# Variants of a helical minibinder against a four-helix bundle protein

The starting design was an 86-residue minibinder that laid its first and third helices against a largely helical face of its target, a four-helix bundle protein from the Bacteroidota/Chlorobiota group.

Target sequence: MAKYERFEDLPVWQHAIRIGVRIYGLVDSEKLAKDYRAKDQLVGSAISISNNIAEGFEYNRNRQFIRYLEIAKGSAGELRSQHFLLLSAGKIDEEIYQENYLDLVDFSSELKGFVKYLSEFEDRKKKGD

Starting binder: SAEAEDRKLYVEAAGLADQLDIVVEEGGDKKEAERLIRKIIKRLKKIKNKKRRKFLKRLVRHLIRMYGGLDDAEKELEGVPTGDDD

Here is the predicted structure of the unmutated complex.
């Protein structure tokens, strides 16, 4: 099993950054140019993903890290919901919606697997007491 | 118009896929997952735009595989012609 000394080396953090870049690109689109509330919500959710992963990691305690990863996963769910709303309202290009939605589904699966791994490690520690 | 109808079917199917995603994430009822998949497939068969069909088929395939144990639903989905499958 690989050890990660810095949150920047975490695949889930690197993926969260790529999602953030996609969202910053999206909010610069002409369809969202004057929709400041939608842009604020999208960017806020994106920032929450990567920041919670980094903050959770820095506590250097698996239980605390798991809590922060669950918050990041929730923020990814918010982004999926926001993307469907934009599609329904005709405020996002369909190809961009498709790419971002699939990426977010993949990311949520990746986070779920990582949380499960950490939870199982914590469970073994508790039984060892 | 034909495009307006195609888009309506697409948005309806995308909304059903969003509901399926919730069922998959929460480990929800298998019968509910199967019901949602049937509704998506019904619309998928009527959607004419290839990119819309390809995206929906890819998304629903992914969700079926995440849920697990939906072999009959997966077979039905893969039977819908869309062209460029993974």
């Amino acid at each position: 099993m690989a050890k990660y000394e810095r949150f920047e080396d975490l695949p889930v953090w690197q993926h969260a950054i790529r999602i953030g870049v996609r969202i910053y690109g999206l909010v610069d689109s002409e369809k969202l140019a004057k929709d400041y509330r939608a842009k604020d919500q999208l960017v806020g959710s994106a920032i929450s993903i990567s920041n919670n992963i980094a903050e959770g990691f820095e506590y250097n305690r698996n239980r605390q890290f798991i809590r922060y990863l669950e918050i990041a996963k929730g923020s990814a769910g918010e982004l999926r919901s926001q993307h469907f709303l934009l599609l329904s309202a005709g405020k996002i290009d369909e190809e961009i919606y498709q790419e971002n939605y699939l990426d977010l589904v993949d990311f949520s699966s990746e986070l779920k697997g990582f949380v499960k791994y950490l939870s199982e490690f914590e469970d073994r520690k508790k039984k060892g007491d | 118009s034909a495009e307006a109808e195609d888009r309506k079917l697409y948005v309806e199917a995308a909304g059903l896929a969003d509901q399926l995603d919730i069922v998959v994430e929460e480990g929800g009822d298998k019968k509910e997952a199967e019901r949602l998949i049937r509704k998506i497939i019904k619309r998928l068969k009527k959607i004419k735009n290839k990119k819309r069909r390809k995206f929906l088929k890819r998304l629903v395939r992914h969700l079926i595989r995440m849920y697990g144990g939906l072999d009959d639903a997966e077979k039905e989905l893969e039977g819908v012609p869309t062209g460029d499958d993974d």

Binder helix 1 ran across target F84 and L87, with salt bridges to target E94 at one end and K73 and R80 at the other. Helix 3 covered target Y97, Q98, Y101, L102 and V105 and also reached E94. All structures and binding changes were computed, and none was checked by measurement. Each candidate was made from the best design so far, its parent.

## A4E, F55R and H62Y

Binder A4 made no steady contact, F55 lay against target Y97, Q98 and L102, and binder H62 touched target V105. The model said these mutations greatly weakened the interface. The arginine turned toward target E94 and E95, leaving Y97 and L102, while the tyrosine hydrogen-bonded to target D106. Lost aromatic packing was a plausible cause, though F55R was never tested alone.

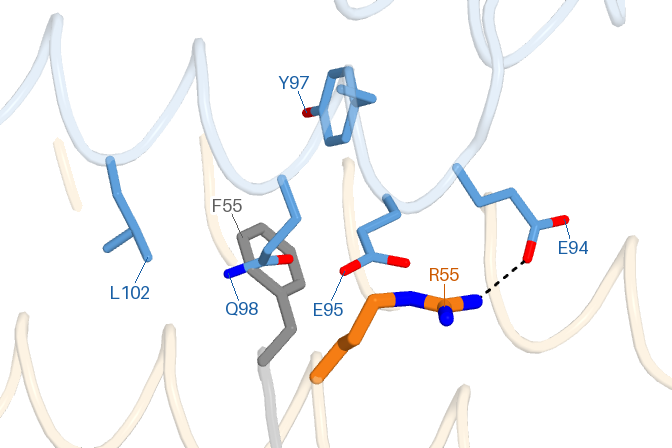
F55R near target E94, Y97, Q98 and L102, with the old side chain gray, the new one orange and target residues blue. In every panel, a dashed line is a polar contact in that particular model; only those that persist from model to model count as bonds in the text.

## H62Y

This candidate changed only the histidine resting on target V105. Under H62Y, predicted binding was essentially unaffected. The tyrosine kept that contact and hydrogen-bonded to target D106 without evident benefit, so it was unlikely to explain the previous loss by itself.

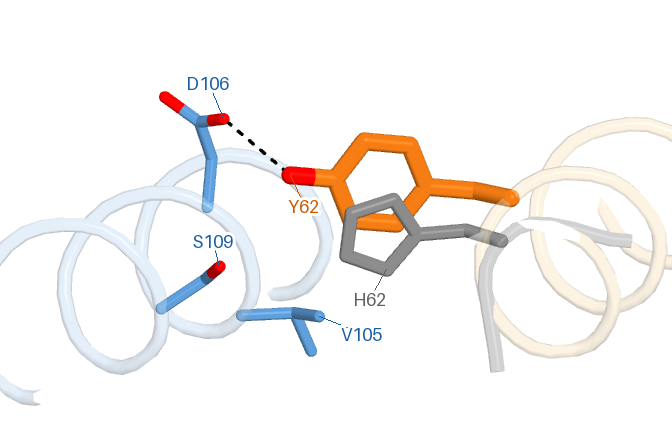
H62Y beside target V105, D106 and S109.

## R52K

Binder R52, in helix 3, formed a salt bridge with target E94. With lysine there, the binder was predicted to bind far worse. It could not be placed reliably, leaving no contacts to inspect. Since the charge was conserved, arginine's reach or its forked hydrogen-bonding group probably mattered.

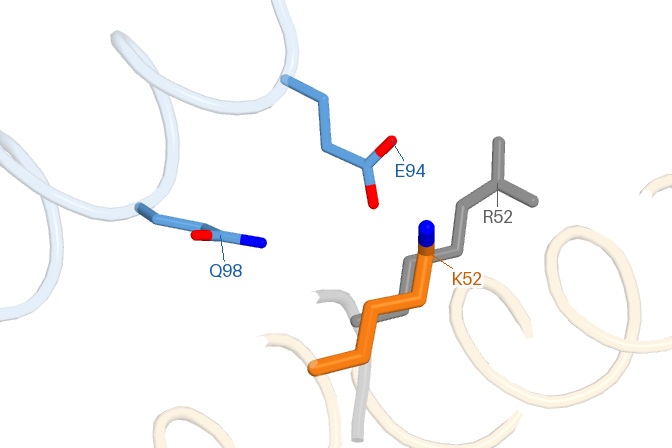
R52K with target E94 and Q98.

## R7H

From helix 1, R7 paired with target E94 and hydrogen-bonded to the backbone of target L87. In the calculation, R7H appeared to compromise binding. Histidine only grazed target E94, presumably too short and too weakly charged to maintain either interaction.

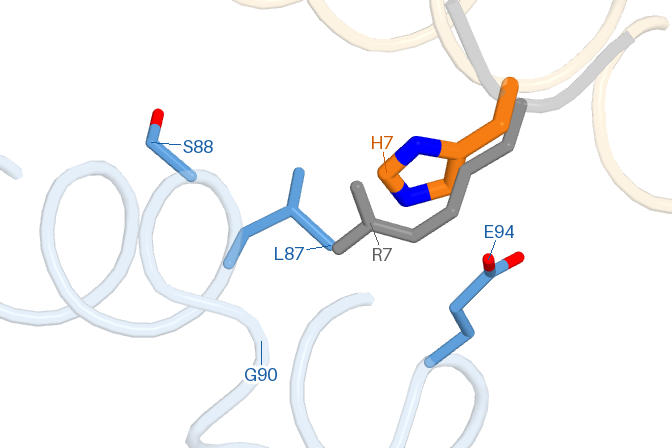
R7H near target L87, S88, G90 and E94.

## E78D

Binder E78 sat in helix 4 with no lasting target contact. The model said E78D left the interface about as strong. Aspartate made no contact either, and a few shifts elsewhere had little net effect.

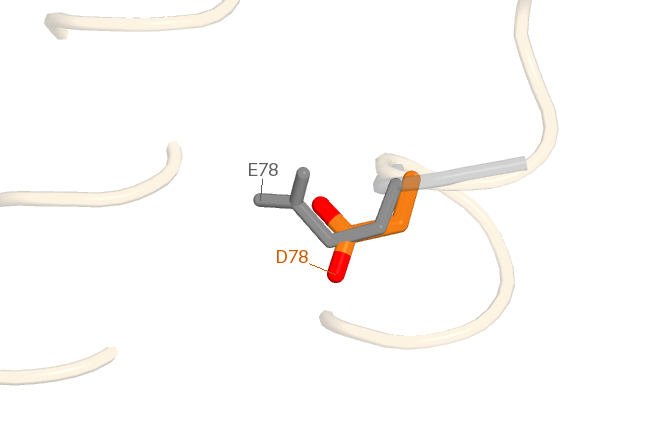
E78D, with no target residue near enough to draw.

## K51R, R52K and R58G

In helix 3, K51 brushed target E95 and Q98, R52 paired with target E94, and R58 leaned on target L102. Under these mutations, predicted binding was far worse, with no dependable docking arrangement. R52K had done comparable damage alone, so the other two could not be judged.

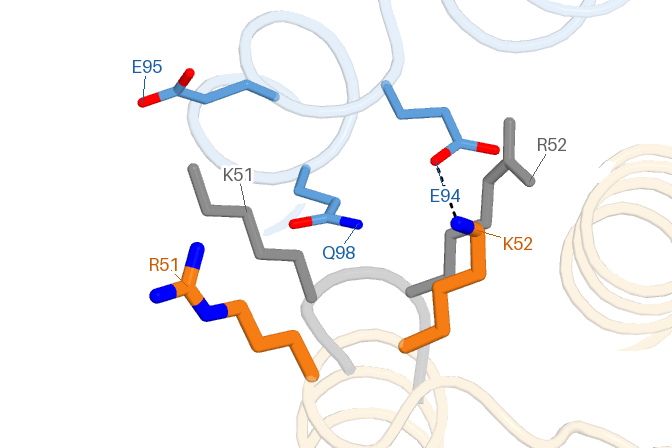
R52K and K51R near target E94, E95 and Q98.

## Y10I

Binder Y10, in helix 1, rested against target L87 and E94 and hydrogen-bonded to target Q98. Isoleucine was predicted to make binding much poorer, and the binder's placement became uncertain. A short, branched side chain probably could not fill the space the ring had occupied.

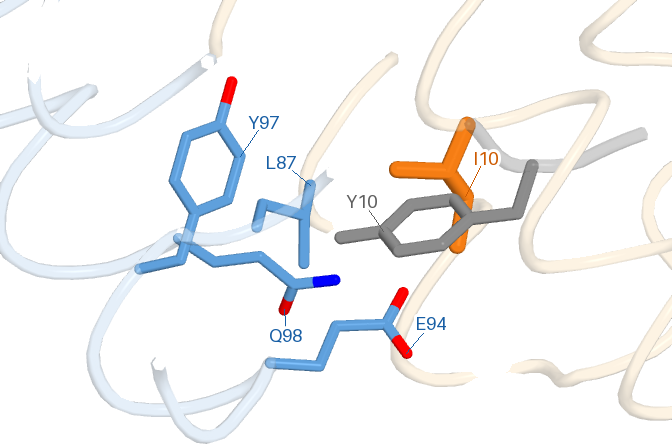
Y10I among target L87, E94, Y97 and Q98.

## M66Y

Binder M66, in helix 3, only skimmed target V105 and S109. Computationally, M66Y appeared neutral. The tyrosine reached target S109 and K112 and hydrogen-bonded to the latter, but extra contact at this edge apparently counted for little.

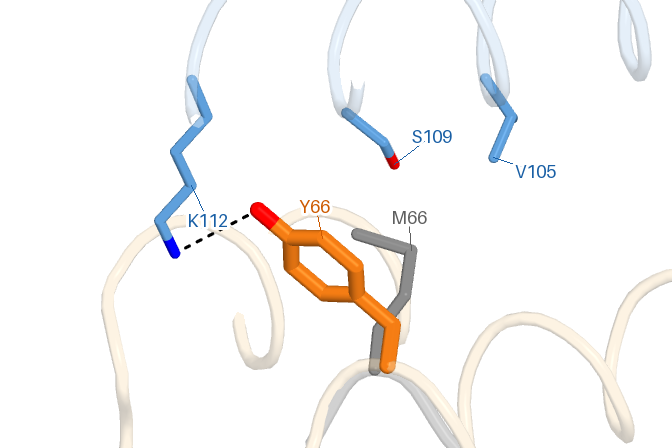
M66Y beside target V105, S109 and K112.

## L63R

Binder L63 lay in helix 3 without consistently touching the target. The model said L63R weakened the interface. The arginine's glancing contact with target V105 did not explain this; the charge may have disturbed the binder's own packing.

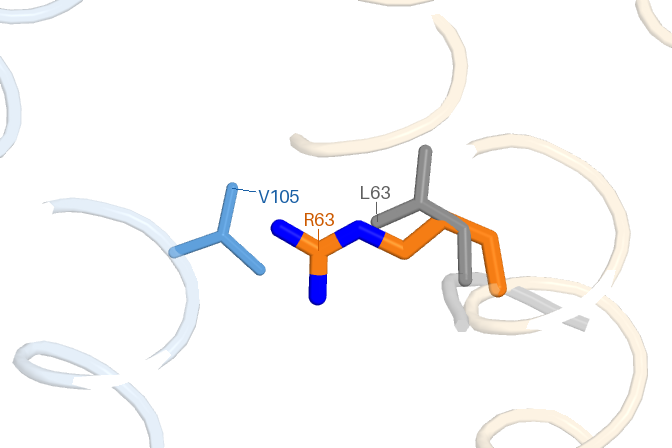
L63R near target V105.

## H62K

The parent was still the starting design, with H62 against target V105. Under H62K, predicted binding was better, and this candidate became the parent. The lysine lay along target L102 and formed a salt bridge with target D106. That charge pairing likely supplied the gain, even though binder R7 lost its bridge to target E94.

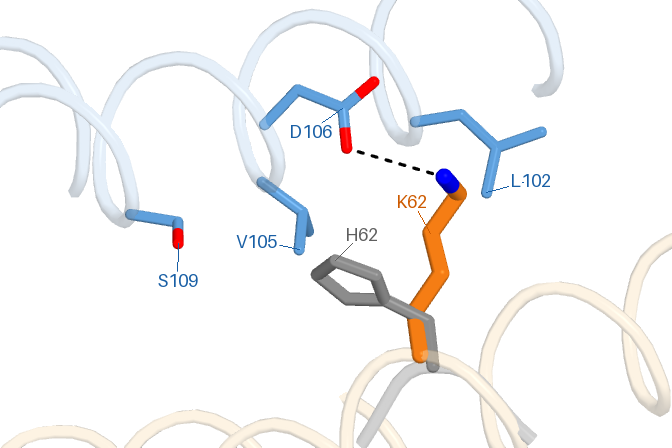
H62K with target L102, V105, D106 and S109.

## R7Q, R52E and R58F

These three binder arginines contacted the target's L87 backbone, E94 and L102, respectively. The triple mutant was predicted to bind far worse and had no trustworthy bound position. Repulsion between binder E52 and target E94 was a reasonable suspect, but the effects could not be separated.

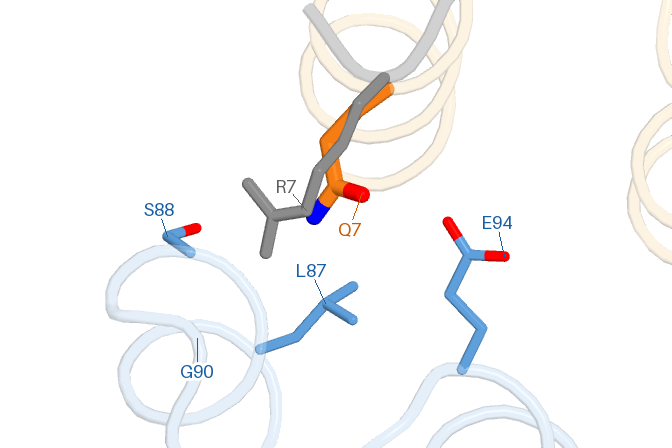
R7Q near target L87, S88, G90 and E94.

## Y10F

Binder Y10 still touched target L87 and E94 and hydrogen-bonded to target Q98. In the prediction, removing its hydroxyl appeared to boost binding, and Y10F was carried forward. Phenylalanine packed against all three residues, while binder F55 picked up target Y101. Taken with Y10I, this suggested that the ring mattered more than the hydrogen bond.

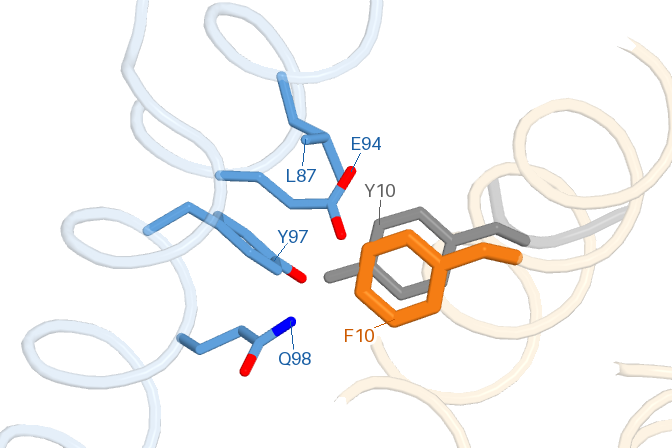
Y10F among target L87, E94, Y97 and Q98.

## K62Y

In this parent, K62 crossed target L102 and V105 and paired with target D106. The model said K62Y sharply weakened the interface. Tyrosine touched target V105 and S109, but the salt bridge disappeared, as did some packing elsewhere. Tyrosine had earlier only matched histidine, so both results fitted a preference for positive charge here.

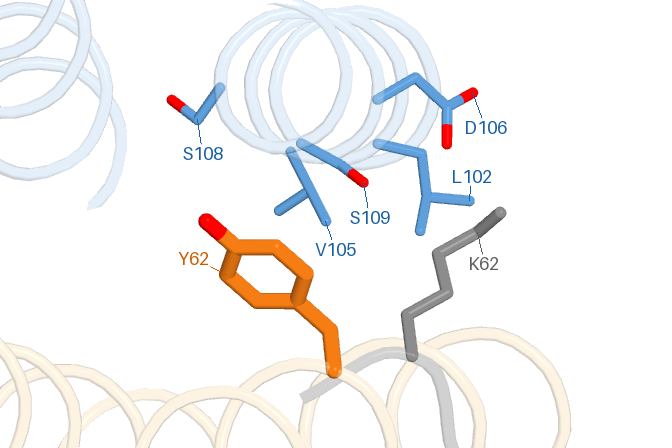
K62Y beside target L102, V105, D106 and S109.

## R7E, R52P and R58Y

Binder R7 held the backbone of target L87, R52 engaged target E94, and R58 met target L102. Under these mutations, computed binding was far worse, and no reliable complex emerged. An acid near target E94 and a proline within helix 3 were both plausible liabilities, neither tested separately.

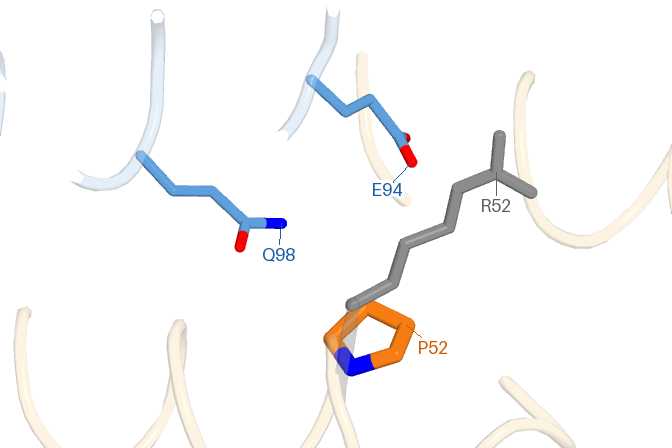
R52P with target E94 and Q98.

## F10Y, D18H and Y67F

Binder F10 lay against target L87, E94 and Q98. In the same helix, D18 touched target F84 and hydrogen-bonded to target Y101, while Y67 in helix 3 had no steady contact. The combination was predicted to bind better and became the parent.

Binder H18 kept the hydrogen bond and spread over target R80, S81 and F84. Binder Y10 regained its bond to target Q98, D21 gained one to target Y101, and F67 stayed off the interface. The histidine's broader packing was an attractive explanation, but no candidate isolated it.

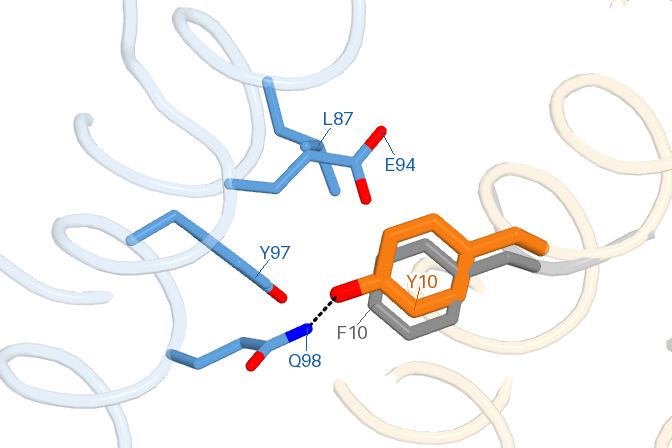
F10Y among target L87, E94, Y97 and Q98.

## H18I, E25W and K62H

Binder H18 covered target R80, S81 and F84 and bonded to target Y101. Binder E25 paired with target K73 and R80, and binder K62 with target D106. In the calculation, these mutations appeared to compromise binding severely. Isoleucine retained only target F84, tryptophan merely leaned on target K73, and histidine contacted target V105 and S109. Losing salt bridges on both helices probably contributed, along with the reduced packing.

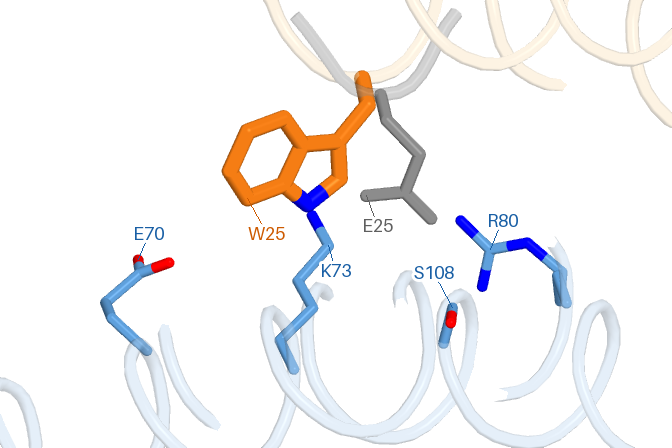
E25W near target E70, K73, R80 and S108.

## L59A

Binder L59, in helix 3, nestled against target Y101 and L102. The model said L59A weakened the interface. Alanine scarcely reached either residue, and binder H18 switched its hydrogen bond from target Y101 to Y97. The truncation likely left a gap in the hydrophobic contact.

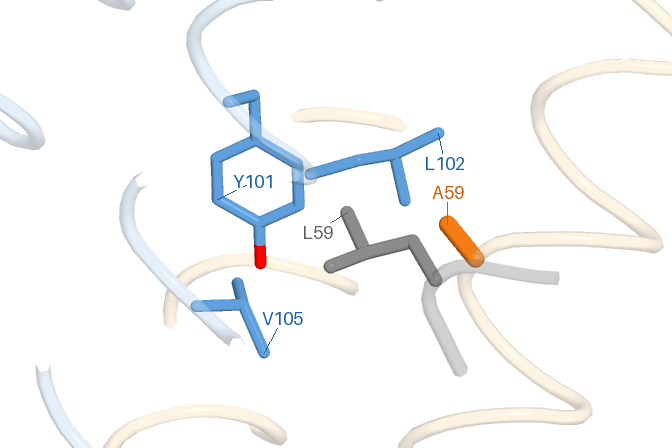
L59A with target Y101, L102 and V105.

## D21V

Binder D21, in helix 1, formed a salt bridge with target R80 and a hydrogen bond with target Y101. Under D21V, predicted binding was about the same, and the parent was kept. Valine packed against both residues, perhaps offsetting the lost polar interactions.

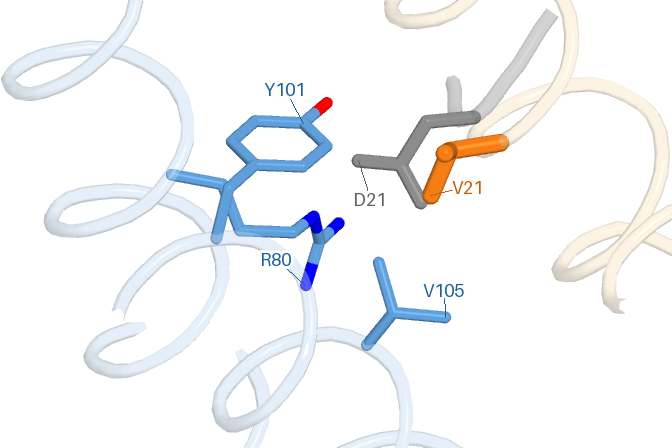
D21V beside target R80, Y101 and V105.

## The resulting design and the target's preferences

The best design was the candidate made with F10Y, D18H and Y67F. It differed from the start by D18H, H62K and Y67F, and its predicted binding was far better.

Final binder: SAEAEDRKLYVEAAGLAHQLDIVVEEGGDKKEAERLIRKIIKRLKKIKNKKRRKFLKRLVRKLIRMFGGLDDAEKELEGVPTGDDD

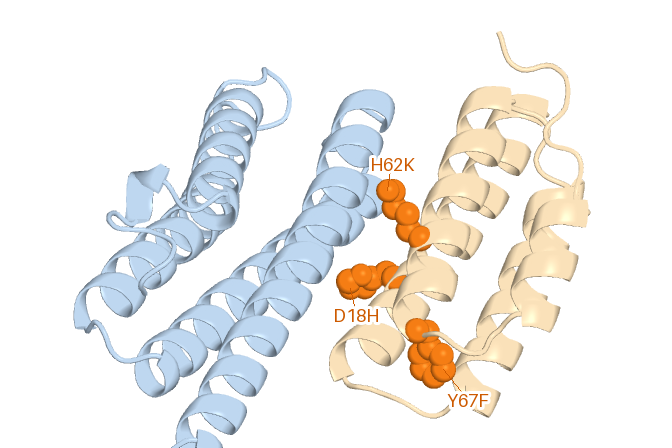
The final complex, with the target pale blue, the binder pale orange and side chains that differ from the start as orange spheres.

The predictions favored a hydrophobic center flanked by matched charges. On binder helix 3, that meant arginine at 52 for target E94, lysine at 62 for target D106, and leucine rather than alanine at 59 against target Y101 and L102. On helix 1, they favored arginine at 7 for the backbone of target L87 and an aromatic ring at 10, where phenylalanine beat tyrosine in the only direct comparison. Binder H18, E25 and F55 also looked useful, although that evidence came only from combined mutations.

Binder positions 21, 66 and 78 tolerated the substitutions tried. The predictions argued against replacing R7 or R52, shrinking positions 10 or 59 to small aliphatic side chains, putting arginine at 63, or giving up the positive charge at 62. An added hydrogen bond alone was no assurance of better predicted binding.